Mutating a minibinder against a UspA-family protein

The target is a nucleotide-binding universal stress protein of the UspA family. Its site consists of a strand near the C-terminus and the helices and loops around it.

Target sequence: MYDDILIPTDGSDTISETLAHGLPIAANNDATVHALYVVDSRVTAAADSEASTDLERTLEDEGRAAVETVDERASAEGLETVAEVRQGTPAKTILEYADERGIDLIVIGTRGKSPREKVTSLGSVSERVVDNASIPVFVVRNAGERE

Starting binder, 90 residues: MKKYRLKENVPDEQKVVLRLMLKKLKEKGIEREVVDELPEDLPDGISLENVKGDHFKIEIRKGNRYIEKIINSIELMESILLSYLEEVEE

Modelled complex:
């Protein structure tokens, strides 16, 4: 039985497929859905102070929009939701959030590798989360290049 | 033993995945009775395999699309299965 389900988002369009697989589980358990966007502190730390301030604001705005998408979809199913934007290293922050909030299941969606796709998306984050989580993790990869 | 049926609008490729999940769960001593007939013969491009430890990988090829699902416990597999089913009232 899952009372709290974590669905991290990176603001990409992969969230639609992730929710298609995660929300049936959440609805079947009447779970609270946690939407989390992680502002990667390594990215913001690389900028100078003026550029860093603008980048942080941009990423925070993107994070708020991304978690709102999850919130809207889960609320449409009648589920309670929690939406947060945090700063940190993505995999570590996801795992810390899961421990802090008593998360019972992590559902991570990502786009599969293509000849041009980078490994630094939630794809590599999902590998680290699967390898290091003490709770169930459901990973959904959609390799769109094979369409 | 409780009986289950498919929820509405389960895609055909998902019905094949559910059959593979039921078989894997039965191998692990977990039986769930589904009253609906599920496809027995699989087209090429849908598979479920145990890859390492308690990790399972499901692959689905449909036209040019390729979907990969990773499930890191048998208990999670059961939870996913049940999300497509409803109990049959007797």

The binder's fourth strand pairs with the backbone of target V139, R141 and A143, while its second helix lies against target Y2, P24 and F138. Each step mutates the running best, which is initially this binder. All structures and changes in binding described here are predictions, not measurements.

1. Problem: Binder K69, in the fourth strand, hydrogen-bonds to target H21 and rests against target H21 and F138. What does K69N do? Solution: It is predicted to be neutral and is not kept. N69 touches only target F138, while binder K52 gains a salt bridge to target D131. The H21 bond may be dispensable, or the new bridge may compensate.

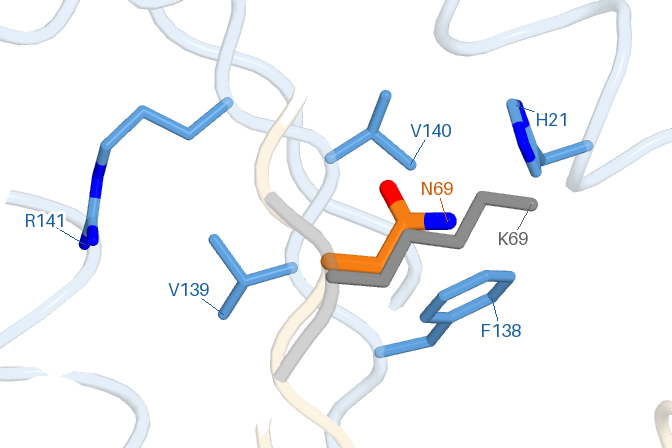
K69N near target H21 and F138, with the old side chain gray, the new one orange and target residues blue. Each close-up shows one of several predicted models, with close polar atoms joined by dashes; the discussion ignores those that don't recur across predictions.

2. Problem: Binder K69 contacts target H21 and F138, and binder I80, in the second helix, also meets F138. How does K69Q/I80V fare? Solution: It outperforms the start in silico and becomes the running best. Both new residues touch target F138. Removing a charge or trimming bulk beside that ring may improve the fit, but the two effects cannot be separated.

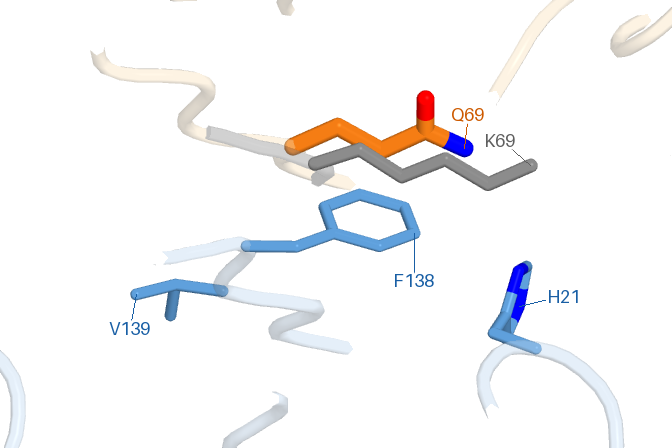
K69Q beside target H21, F138 and V139.

3. Problem: Binder E68 holds target R141 through backbone pairing and a salt bridge, while binder K7 (loop) and H55 (third strand) graze target N28 and V130, respectively. What follows from K7E/H55R/E68R? Solution: The variant is far inferior by the score and is dropped. It cannot be placed reliably on the target. Repulsion between binder R68 and target R141 is a plausible cause, though the other mutations may contribute.

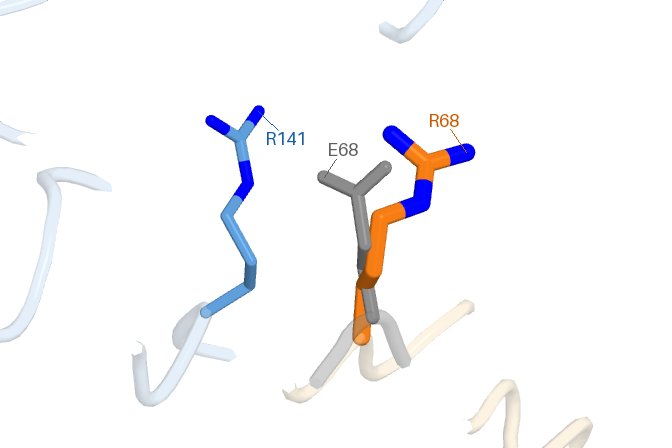
E68R and target R141.

4. Problem: Binder loop residue N72 hydrogen-bonds to the backbone of target I135 and V137. Binder L76, in the second helix, nestles among target L105, P136, V137 and F138, and binder R61, in the third strand, has no lasting contact. What does R61Q/N72D/L76I do? Solution: It is predicted to be strongly deleterious and is discarded. No dependable complex emerges. Aspartate lacks asparagine's hydrogen-bond donor and isoleucine branches closer to the backbone than leucine, so either could disturb this patch.

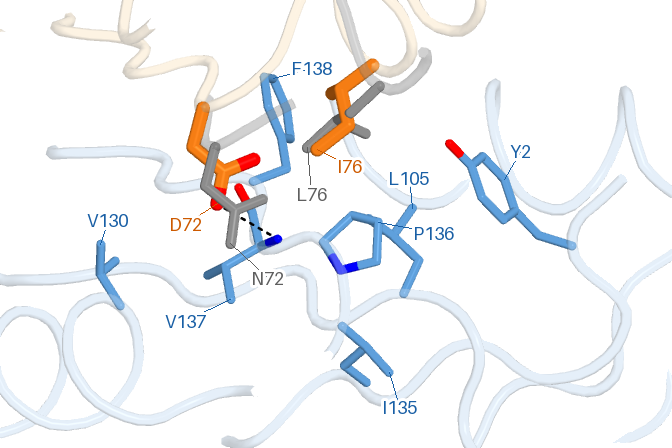
L76I and N72D among target L105, I135, P136, V137 and F138.

5. Problem: Binder E68 bridges to target R141, binder N72 bonds to the target backbone, and binder S79, in the second helix, hydrogen-bonds to target Y2. How does E68D/N72F/S79A compare? Solution: It underperforms greatly in silico, so the running best stands. Its placement is uncertain. Each mutation could weaken a polar contact, by shortening the acid, removing the amide or removing the hydroxyl.

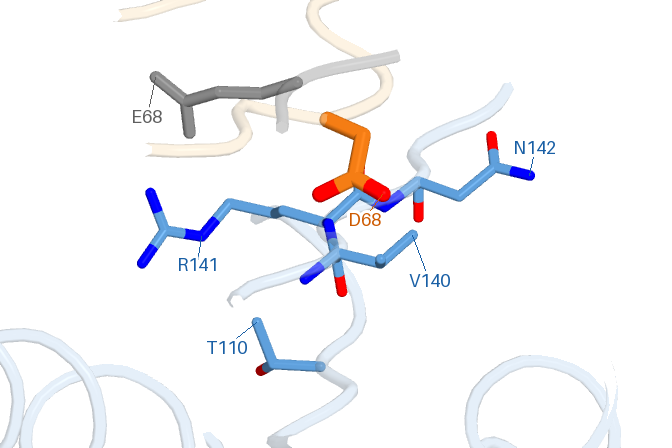
E68D laid onto the earlier design's pose, near target V140, R141 and N142.

6. Problem: Binder L76 sits against target L105, P136, V137 and F138. What is the effect of L76V alone? Solution: The mutation is predicted to be deleterious and is not kept. V76 loses target V137 but retains the other three. Valine probably fills this hydrophobic patch less well, a loss apparently not offset by a new salt bridge from binder R65 to target E17 or new backbone pairing between binder N72 and target V137.

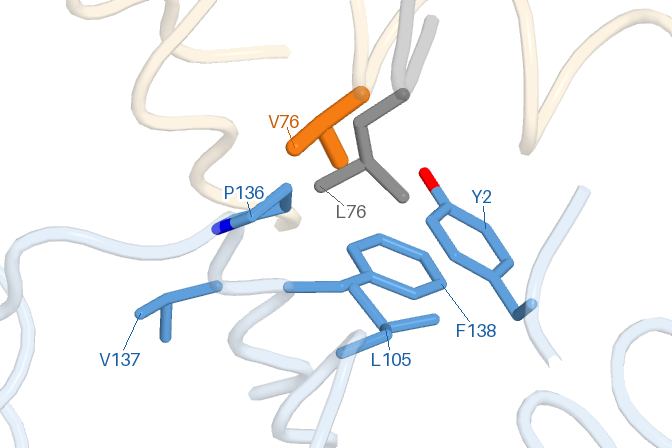
L76V with target L105, P136, V137 and F138.

7. Problem: In the binder's second helix, E75 brushes target Y2 and S79 hydrogen-bonds to it. What comes of E75D/S79N? Solution: The pair is predicted to be neutral, leaving the running best unchanged. D75 still only grazes target Y2, which binder L76 now contacts. N79 leans on that ring but hydrogen-bonds to target N29, so one polar contact may simply replace another.

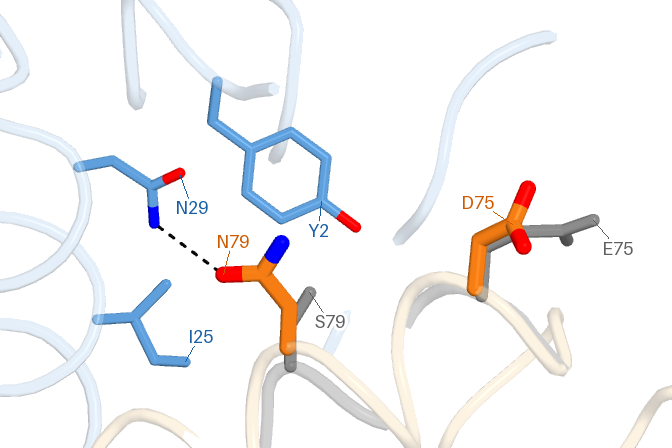
S79N and E75D near target Y2, I25 and N29.

8. Problem: Binder N72 bonds to the backbone of target I135 and V137, its loop neighbour S73 has no regular partner, and binder E75 skims target Y2. How does N72Q/S73M/E75Q fare? Solution: By the score it is far inferior, and it is set aside. The model finds no trustworthy arrangement. Glutamine keeps the amide, but its extra carbon may misalign it with the target backbone, although this step does not isolate that mutation.

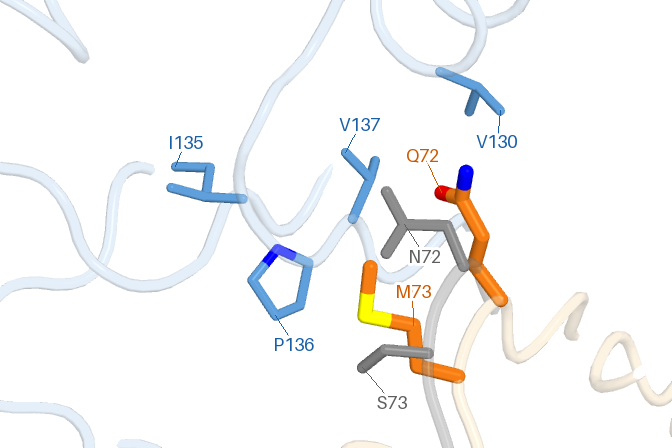
N72Q and S73M beside target V130, I135, P136 and V137.

9. Problem: Binder E75 makes only glancing contact with target Y2. What does E75D do by itself? Solution: It is predicted to be beneficial and joins the running best. D75 is just as peripheral, and binder Y84 loses a hydrogen bond to target H21, so the contacts do not explain the gain. Comparison with step 7 suggests that S79N cancels the benefit there.

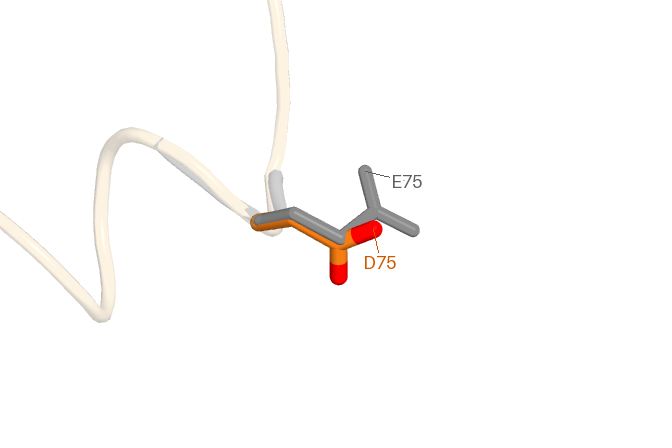
E75D, with no target residue close enough to draw.

10. Problem: Binder E59, in the third strand, has no persistent contact, binder I67, in the fourth, grazes target R141 and N142, and binder N72 bonds to the target backbone. What results from E59D/I67V/N72K? Solution: In silico it underperforms by a wide margin and is dropped. No reliable binding mode appears. Lysine is probably a poor substitute for the short amide, consistent with the other N72 replacements, though all come with additional mutations.

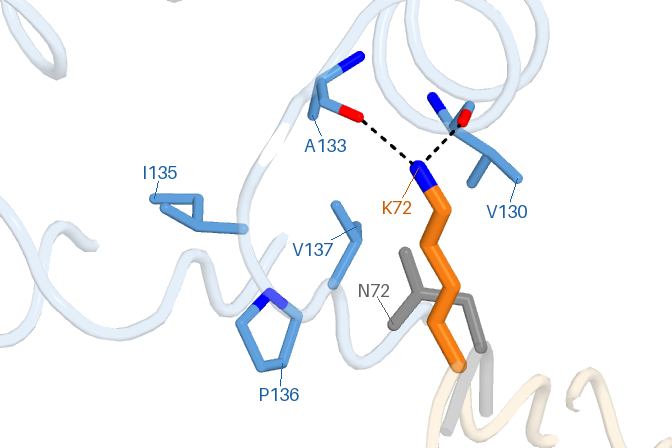
N72K near target I135, P136 and V137.

11. Problem: Binder L48, in the second strand, has no stable contact, binder H55 brushes target V130, and binder S79 hydrogen-bonds to target Y2. How does L48F/H55M/S79N compare? Solution: It is superior by the score, and all three mutations carry forward. M55 settles against target V130, N79 touches target Y2 and bonds to target N29, and F48 gains no partner. Binder N72 loses its bond to target I135. Flexible, nonpolar methionine suits a valine surface and may supply the gain, but it is not tested alone.

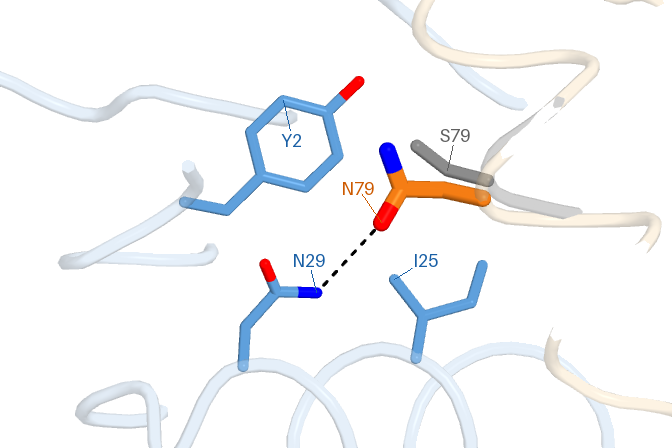
S79N with target Y2, I25 and N29.

12. Problem: Binder Y66, in the fourth strand, pairs with the backbone of target A143 and also lies against that residue. What does Y66N do? Solution: It is inferior by the score and is not kept. N66 preserves the backbone bond but loses the packing, suggesting that the aromatic ring adds something that strand pairing alone cannot.

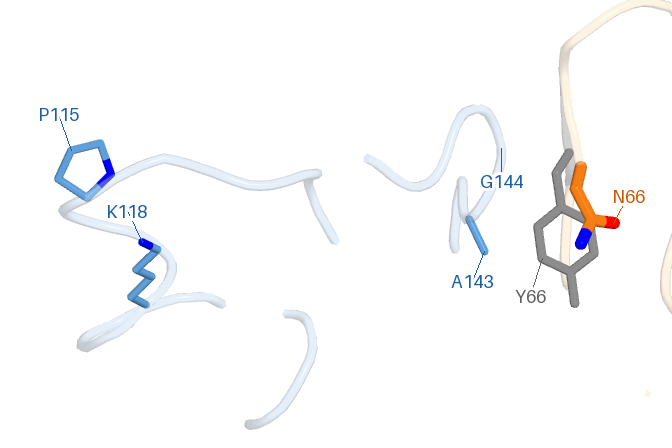
Y66N near target P115, K118, A143 and G144.

13. Problem: Binder S83, in the second helix, rests on target P24. What is the effect of S83W? Solution: It is predicted to be strongly deleterious, so serine stays. The binder no longer has a well-defined position. Tryptophan is probably too bulky for this close approach between binder and target helices.

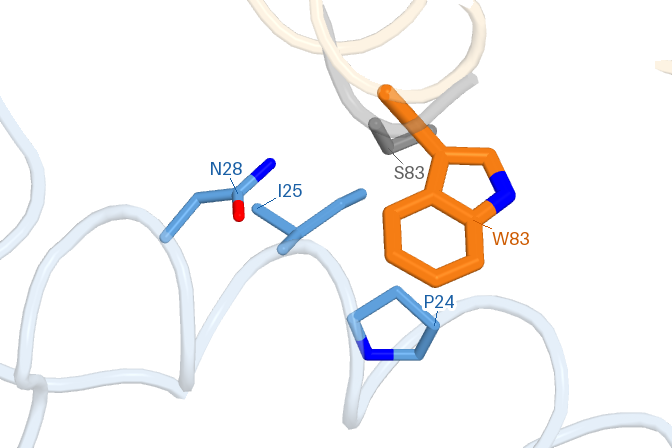
S83W beside target P24, I25 and N28.

14. Problem: Binder E68 bridges to target R141, binder L76 fills the patch around target L105 and F138, and binder S83 meets target P24. What follows from E68K/L76I/S83Q? Solution: The variant underperforms heavily in silico and is discarded. Its geometry is too uncertain to assign contacts. Charge reversal at 68, altered branching at 76 and extra bulk at 83 are all possible causes.

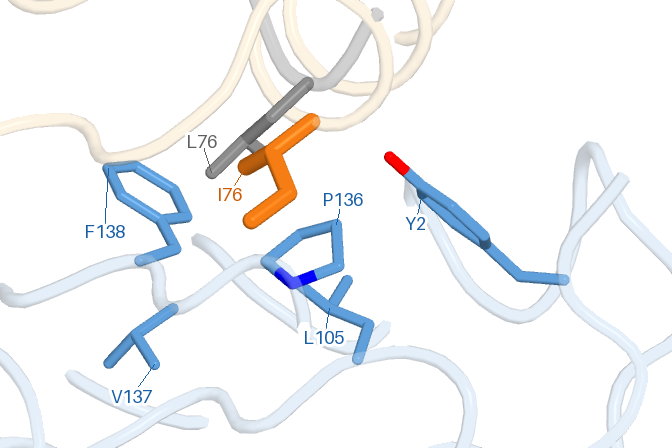
L76I laid onto the earlier design's pose, among target Y2, L105, P136, V137 and F138.

15. Problem: In the binder's fourth strand, R65 skims target N142 and I67 skims target R141 and N142, while binder S83 touches target P24. How does R65N/I67L/S83E fare? Solution: It is far inferior by the score, and the running best stands. N65 loses contact, L67 and E83 now meet target H21, with E83 hydrogen-bonding to it, and binder N79 reaches target I25. These changed partners may reflect an interface shifting to accommodate glutamate, though the cause is not isolated.

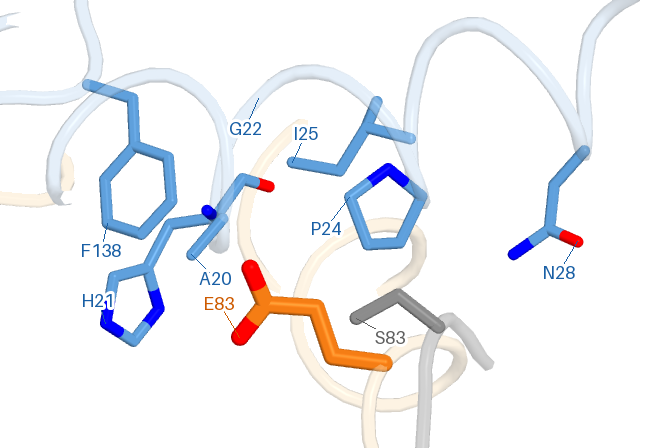
S83E near target H21, P24 and I25.

16. Problem: Binder R61 has no consistent partner, whereas binder E68 engages target R141 with both backbone and side chain. What does R61A/E68P do? Solution: The pair is predicted to be strongly deleterious and is dropped. No credible complex is obtained. Proline is the likelier cause, since it has neither a backbone NH for strand pairing nor a charge for the salt bridge.

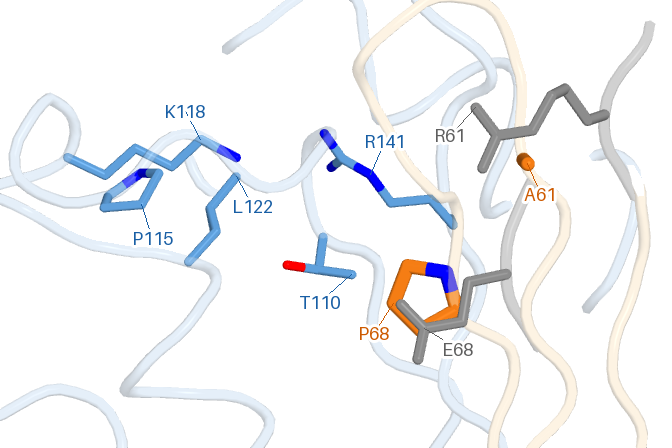
E68P and R61A with target K118, L122 and R141.

17. Problem: Binder loop residue N64 grazes target G144, and binder I70, in the fourth strand, both pairs with and presses against target V139. What comes of N64K/I70S? Solution: It underperforms greatly in silico and is not kept. K64 lightly touches target A143, G144 and E145, and S70 retains both contacts with target V139, so the contacts alone explain little. Small, polar serine may cover the valine much less effectively, but N64K could also matter.

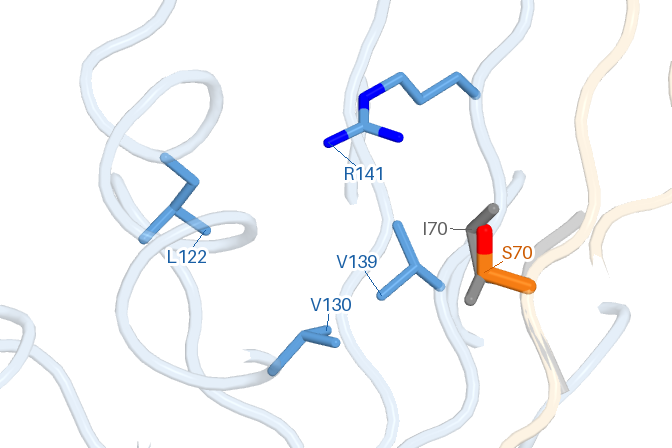
I70S among target L122, V130, V139 and R141.

18. Problem: Binder N9 (loop), Q14 (first helix) and K62 (third strand) all lack sustained target contact. How does N9G/Q14R/K62N compare? Solution: It outperforms the running best in silico and replaces it. R14 just reaches target H21, while G9 and N62 remain without partners. So little contact does not account for the gain, which may arise within the binder's own fold.

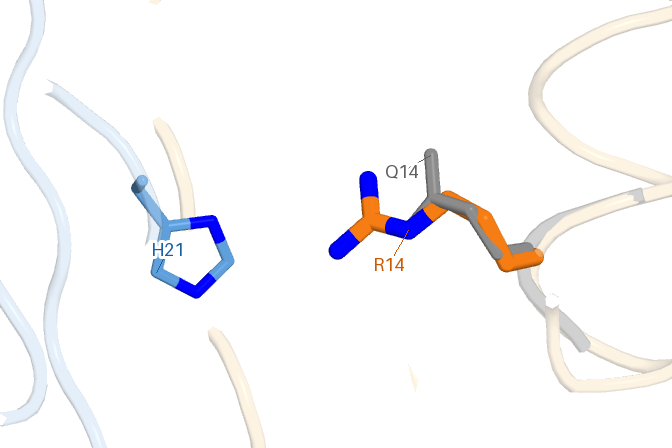
Q14R and target H21.

19. Problem: Binder R14 brushes target H21, binder L76 lies against target L105, P136 and F138, and binder N79 touches target Y2 and bonds to target N29. What results from R14E/L76I/N79L? Solution: It is far inferior by the score and is set aside. Its position on the target is unresolved. Leucine at 79 cannot make the side-chain hydrogen bond, and isoleucine may fit poorly at 76, as every variant with a β-branched residue there underperforms.

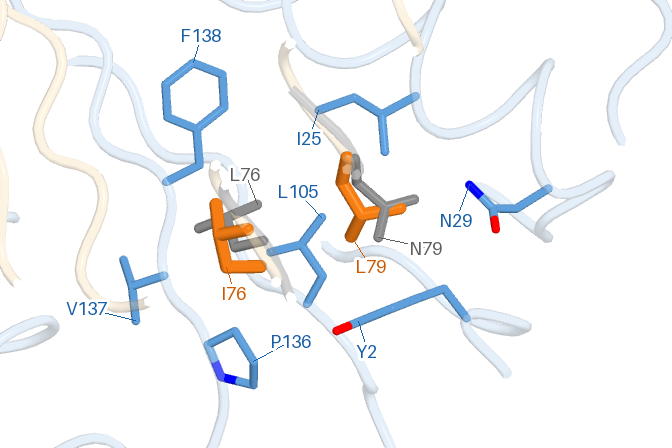
L76I and N79L near target Y2, N29, L105 and F138.

The overall best is the design from step 18, which is far superior to the start by the score and has a confidently predicted interface. It carries N9G/Q14R/L48F/H55M/K62N/K69Q/E75D/S79N/I80V.

Final sequence: MKKYRLKEGVPDERKVVLRLMLKKLKEKGIEREVVDELPEDLPDGISFENVKGDMFKIEIRNGNRYIEQIINSIDLMENVLLSYLEEVEE

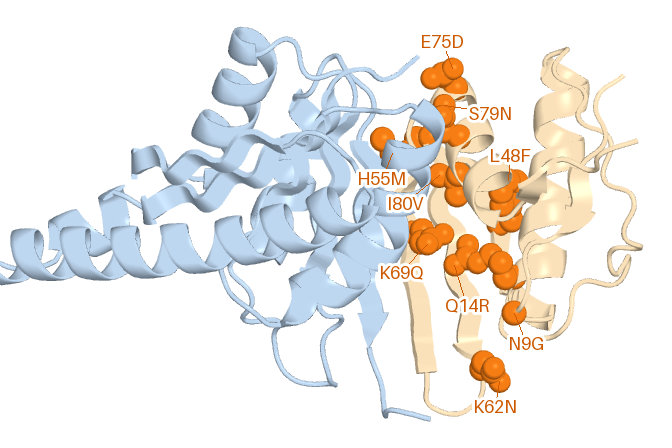
The whole final complex, with the target pale blue, the binder pale orange and side chains that differ from the start as orange spheres.

Against this target, the predictions favor a binder whose I70, E68, Y66 and N64 pair with the backbone of target V139, R141, A143 and E145, respectively. Side chains appear to matter too: an aromatic ring at binder position 66, glutamate at 68, a hydrophobic residue at 70, and asparagine at 72 to reach the backbone of target V137. Of these preferences, only the first is tested by a single mutation.

Beside the strand, the predictions favor covering target F138 with binder Q69, I71, L76 and V80, with leucine preferred at 76, and keeping binder position 83 small opposite target P24. At the rim they favor aspartate at 75, which hydrogen-bonds to target Y2 in the final model, and possibly methionine at 55 against target V130. They argue against a positive charge or proline at binder position 68, serine at 70, replacing N72, β-branching at 76 and bulk at 83.